# Shaping a minibinder against a VOC domain protein

The binder covers a patch of helices, loops and strands on a VOC domain-containing protein from Gammaproteobacteria, where hydrophobic side chains sit among charged ones. Nothing here is measured: structures and binding effects alike are computational predictions.

Target: MIEALHLLVLRCKDIEVTKRFYSFLGLIFEKERHGGGPEHYAAMLSDTVFELYPASSEAYEDNSRIGLTVCEDAILPDALSNLGIPIESQHNFHDSIVYVVEDPDGRKVELAVPAHTKG

Starting binder, 65 residues: NRLEEIREIAKKAAETDDPKDIQEAMDELRALLKEPGLSKVFVYAVYFVLAELEAKFKALEEREQ

Predicted complex (target, then binder):
Amino acid sequence: MIEALHLLVLRCKDIEVTKRFYSFLGLIFEKERHGGGPEHYAAMLSDTVFELYPASSEAYEDNSRIGLTVCEDAILPDALSNLGIPIESQHNFHDSIVYVVEDPDGRKVELAVPAHTKG
Amino acid sequence: NRLEEIREIAKKAAETDDPKDIQEAMDELRALLKEPGLSKVFVYAVYFVLAELEAKFKALEEREQ
Repeated sequence: MIEALHLLVLRCKDIEVTKRFYSFLGLIFEKERHGGGPEHYAAMLSDTVFELYPASSEAYEDNSRIGLTVCEDAILPDALSNLGIPIESQHNFHDSIVYVVEDPDGRKVELAVPAHTKG
Repeated sequence: NRLEEIREIAKKAAETDDPKDIQEAMDELRALLKEPGLSKVFVYAVYFVLAELEAKFKALEEREQ
């Protein structure tokens, strides 16, 4: 049966802009090219390969949602605001505060941050 | 293309240490954000360059102290 998510590929209208977005969130990318295919970025997210490929057209649409666990970071909302990344919503889930943002291609990205015990 | 316009502004601003030139680049980028109908990828590209230029501007001001 399925044991793990091995690979995730995001199609991007501009891989450089989207690379900057996920690099801000802590991913470390390397630029790659396989054979005659397009240049793309690859990062390791735990044991998952996280890749950014160019989209086939400017009309590309992807309304998928990605959930990411982030380390405890009380300054995350301020850091997002300083980069002009609006927090679309937030909610509590178990012992985490979940912030919802959009990536440059319009995907919803959930950022689950462990809540402080003292707040 | 519009993204290349932003990249050219960033390149020219990286080649100078004159705070006036950096301020002009930031003002140009902020003016672009006032246009209607901007794509999200374009807006993100502008904000990422603005963040870099603001950090450079502050670093140059601190060296003057």

Each round makes swaps in the running best, and they carry forward only if the variant takes its place.

## Helix 3 and the helix 1 contacts

Round 1. Introduce V41F and Y47H and what you get is a large decline in predicted binding. Binder V41 rests against target V17 and P104, and binder Y47 against target G84, but the variant cannot be placed confidently. Phenylalanine may be too bulky at 41, though either swap could be responsible.

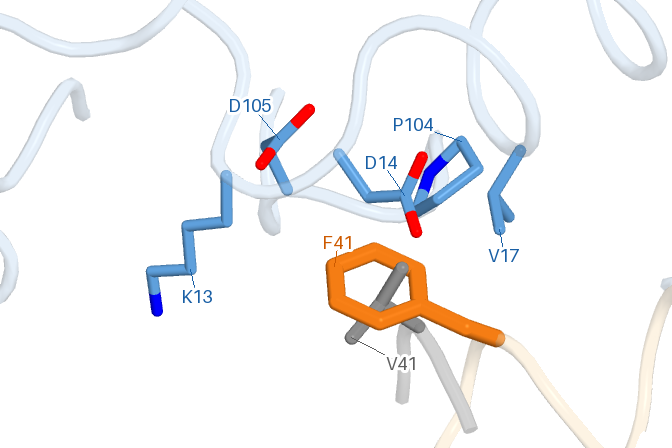
V41F near target D14, V17 and P104, with the old side chain gray, the new one orange and target residues blue. Each close-up shows one of several predicted models, with close polar atoms joined by dashes; some don't hold up in repeat predictions, and the text doesn't count them.

Round 2 evaluates R7G with K40E, and this binder is predicted to bind far more weakly than the running best. Binder R7 and K40 form salt bridges with target D14 and E102, respectively. Glycine removes one charge and glutamate reverses the other, probably repelling E102. No reliable pose emerges.

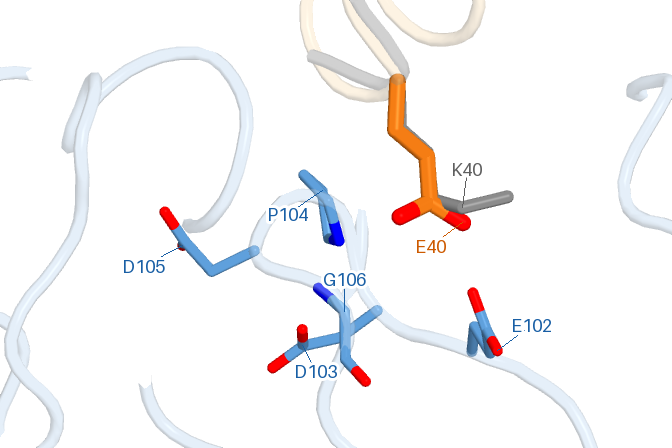
K40E, overlaid on the earlier pose, near target E102 and P104.

Round 3 assesses E5K, Y44K, Y47N and E62K, and modelled binding is far weaker. Binder Y44 nestles among target F21, I85, D103 and P104 and hydrogen-bonds to the backbone of target E102, whereas binder E5 and E62 make no lasting contact. Losing that ring is a plausible cause, but the variant has no dependable pose to check.

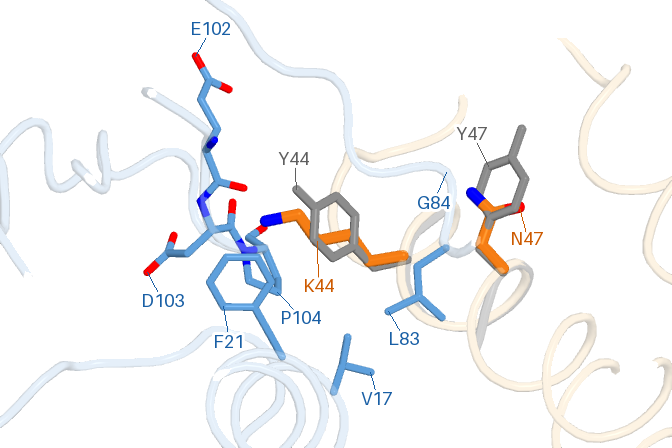
Y44K and Y47N, overlaid on the earlier pose, near target F21, G84 and P104.

Round 4. With Y44W and A45F, predicted binding is worse than the running best's. Tryptophan lacks the hydroxyl of binder Y44, and phenylalanine enlarges a residue that only grazes target V17. The placement becomes uncertain, so neither ring can be singled out.

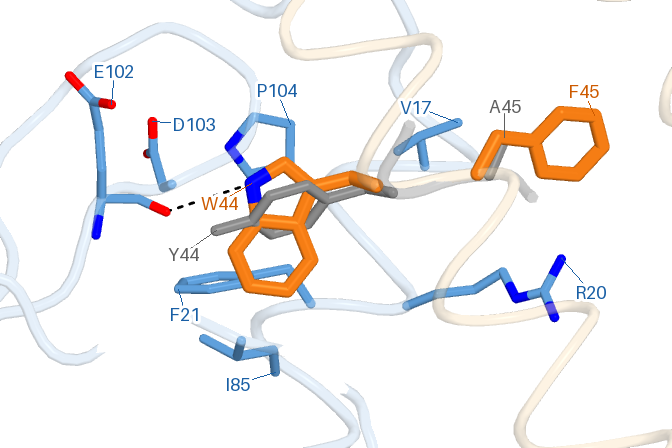
Y44W and A45F near target V17, F21 and I85.

Round 5. Given L3I, V41F, Y47F and E52M, expect greatly diminished binding. Binder L3 touches target D14, and binder E52 forms a salt bridge with target R20 that methionine cannot make. That loss or the bulk at 41 might explain why no convincing complex appears.

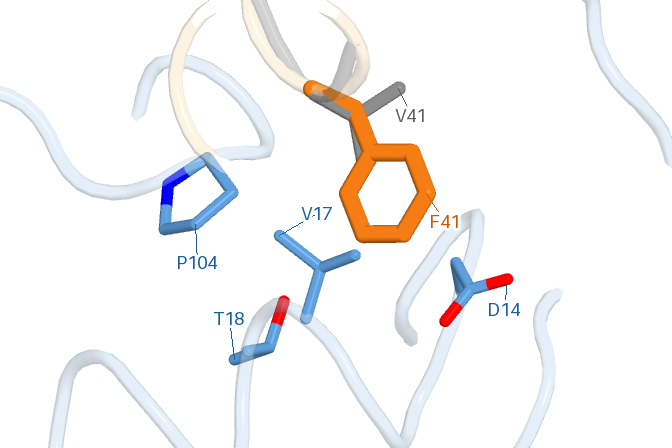
V41F, overlaid on the earlier pose, near target V17 and P104.

Round 6. If R7Y and V41K are made, predicted binding is much poorer, with no clear pose. The binder gives up the arginine paired with target D14 and puts a charge where valine meets hydrophobic target V17 and P104. Both changes could be costly.

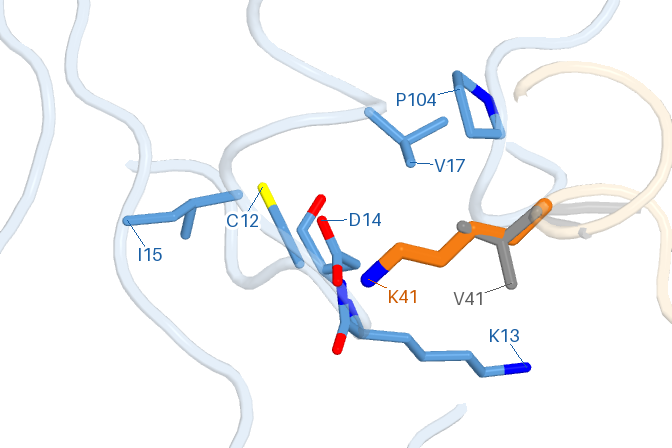
V41K, overlaid on the earlier pose, near target D14, V17 and P104.

## The aromatic middle of helix 3

Round 7. Introduce Y47F and F48Y and predicted binding declines. Binder F48 lies against target R20, F21 and L83, where an added hydroxyl might be buried without a partner. Position 47 also loses its hydroxyl, and the unsettled pose cannot separate the effects.

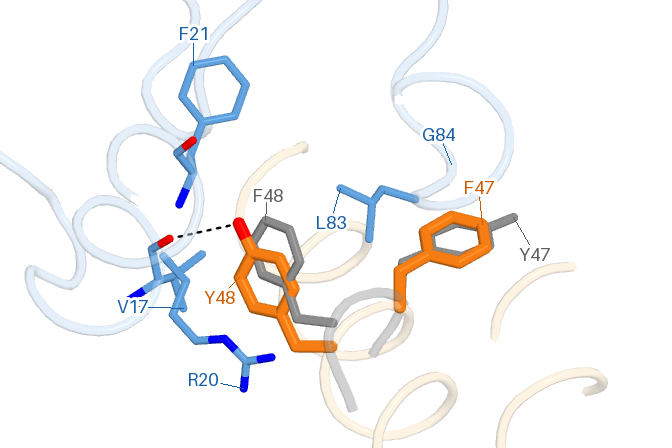
F48Y and Y47F near target R20, F21, L83 and G84.

Round 8 evaluates Y44E with A51V, which is computed to bind far more weakly. Binder A51 only brushes target L83, so the likelier problem is a carboxylate replacing the ring beside target F21 and the acidic E102 and D103. There is no trustworthy pose to confirm this.

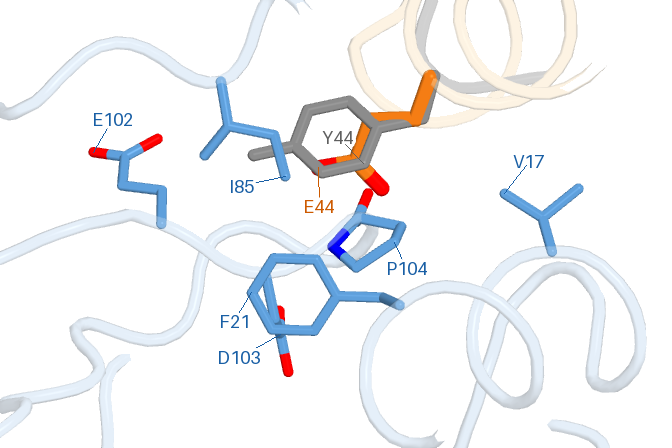
Y44E, overlaid on the earlier pose, near target F21, E102 and D103.

Round 9 assesses Y44F with F48L, and modelled binding is far weaker, again without a firm placement. Phenylalanine cannot hydrogen-bond to the backbone of target E102 as tyrosine does, and leucine offers target F21 less surface. Hydrophobicity alone seems insufficient for this pair.

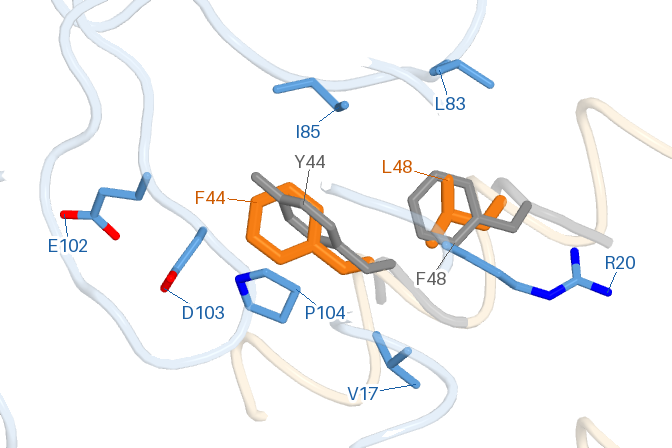
Y44F and F48L near target R20, L83, I85 and E102.

Round 10. With Y44D and A45R, the predicted interface is far worse and its geometry unclear. Aspartate is short and charged, presumably a poor substitute for a ring against target F21 and I85. Arginine meanwhile adds bulk and charge beside target V17.

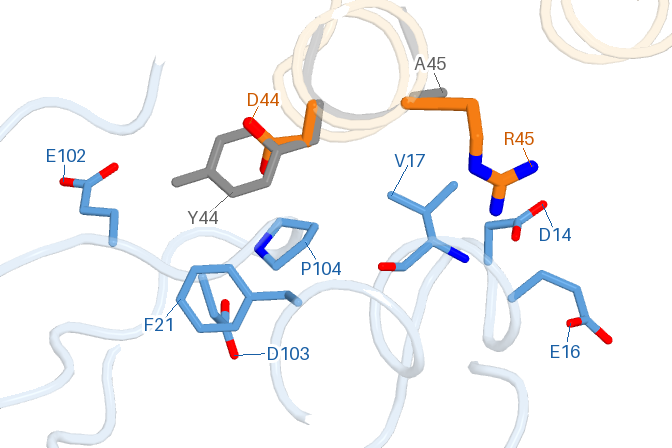
Y44D and A45R, overlaid on the earlier pose, near target V17, F21 and D103.

## The rim and the binder's outer surface

Round 11. Given E15K and Y47N, expect greatly improved binding, and this becomes the running best. Binder N47 keeps the contact with target G84, binder F48 gains one with target I85, and binder position 15 has no steady contact before or after. A smaller residue at 47 may let the helix settle, or the charge reversal may suit the target's acidic groups. Since Y47N also appears in round 3, that decline probably owes more to its companions.

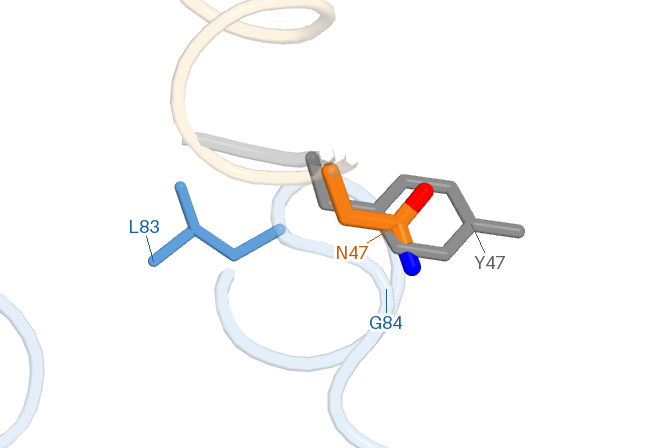
Y47N beside target L83 and G84.

Round 12. If V41I and E52H are made, predicted binding is much poorer and the pose is in doubt. Isoleucine adds bulk against target V17 and P104, while histidine gives up the negative charge paired with target R20. As in round 5, both positions change together, so the cost cannot be divided.

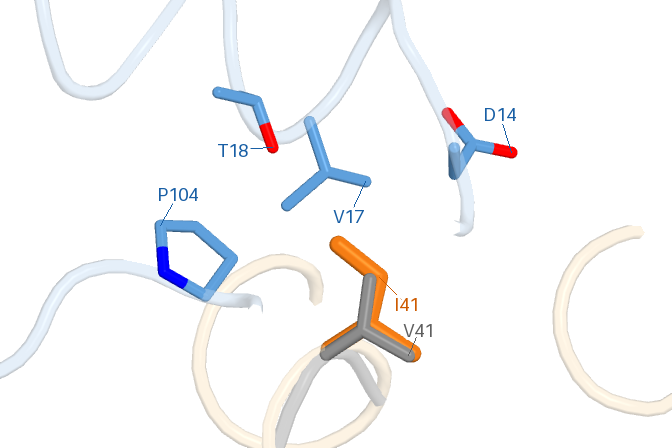
V41I, overlaid on the earlier pose, near target V17 and P104.

Round 13. Introduce E24K and E54K and you get an improvement in predicted binding, so both stay. Neither binder position contacts the target consistently, before or after, although binder Y44 gains packing against target E102. The contacts explain little here, but a less negative binder may face less long-range repulsion.

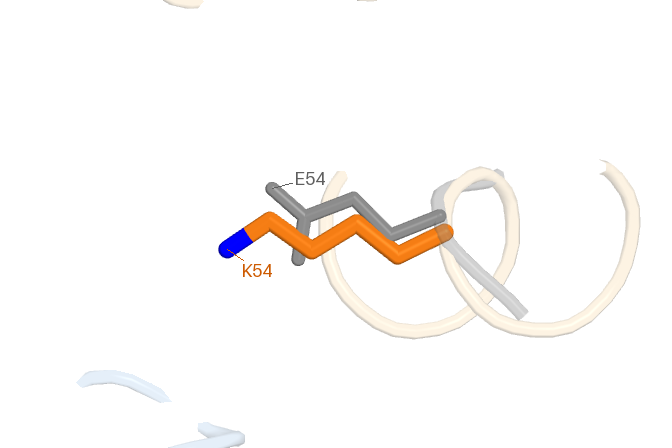
E54K, with no target residue close enough to draw.

Round 14 evaluates E28Q, A45Y, V49D and E64Q. This binder is predicted to bind more strongly and becomes the running best. Where alanine grazed target V17, binder Y45 lies against it and target D14, hydrogen-bonding to the latter. Binder D49 turns a glancing contact with target R20 into a salt bridge, while positions 28 and 64 still make no steady contact.

Elsewhere, binder L3 and R7 let go of target D14. Binder V41 gains contact with D14 but loses a backbone hydrogen bond to target P104, and binder F48 reaches target F24.

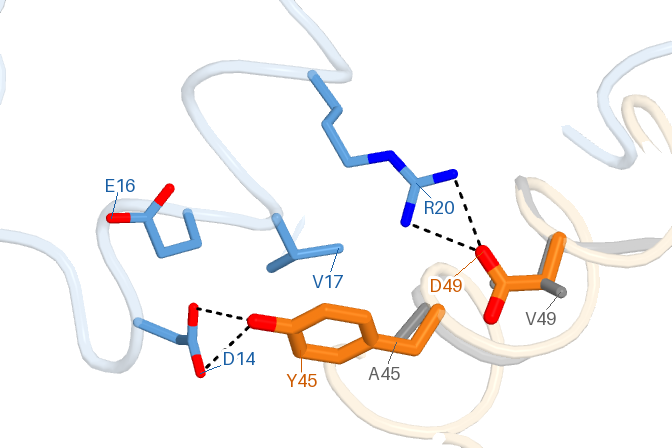
A45Y and V49D near target D14, V17 and R20.

Round 15 assesses Y45A with D49A, and modelled binding is weaker than the running best's. The alanines scarcely reach target V17 and R20, and the hydrogen bond and salt bridge disappear. Binder L3 and R7 return to target D14, evidently without compensating. This supports keeping Y45 and D49 as a pair, without showing which matters more.

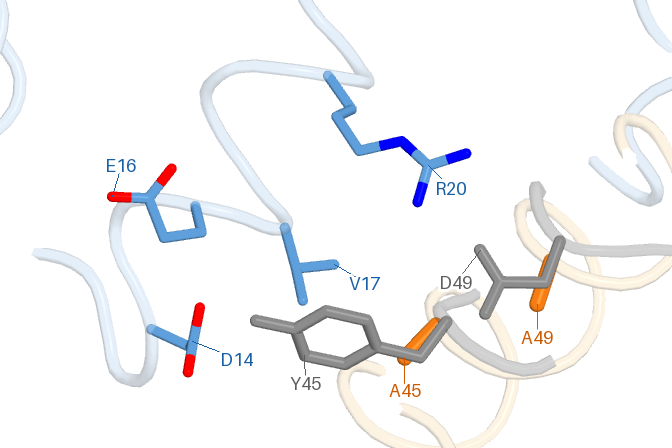
Y45A and D49A near target D14, V17 and R20.

Round 16. With P19L and A25G, predicted binding is about equal to the running best's, so neither is kept. Both positions lie in binder helix 2 and lack steady target contacts in either form, which may be why little changes.

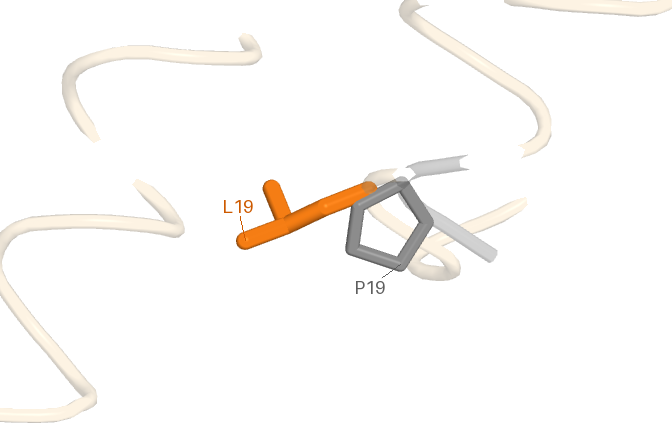
P19L, with no target residue close enough to draw.

## The whole interface

The best design comes from round 14 and carries E15K, E24K, E28Q, A45Y, Y47N, V49D, E54K and E64Q. Its predicted binding is far better than the starting binder's, and its interface is modelled with confidence.

Final binder: NRLEEIREIAKKAAKTDDPKDIQKAMDQLRALLKEPGLSKVFVYYVNFDLAELKAKFKALEERQQ

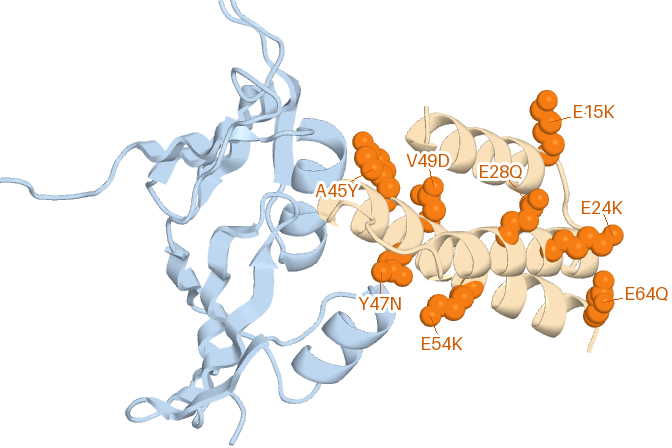
The final complex, with the target pale blue, the binder pale orange and side chains that differ from the start as orange spheres.

The predictions favor an interface carried by binder helix 3, with two aromatics at its center. Tyrosine at 44 covers target F21, I85 and P104 and hydrogen-bonds to the backbone of target E102. Phenylalanine at 48 meets target V17, R20, F21, F24, L83 and I85.

Around them, they favor a compact valine at 41, a tyrosine at 45 reaching target D14, and asparagine at 47 against target G84. Charges should be complementary, with binder K40 facing target E102 and binder D49 and E52 facing target R20. A less acidic outer surface also appears helpful.

They disfavor replacing the aromatics at 44 and 48, enlarging 41, reversing the charge at 40 and removing the acid at 52. Every round combines swaps, so these preferences for single positions remain inferences.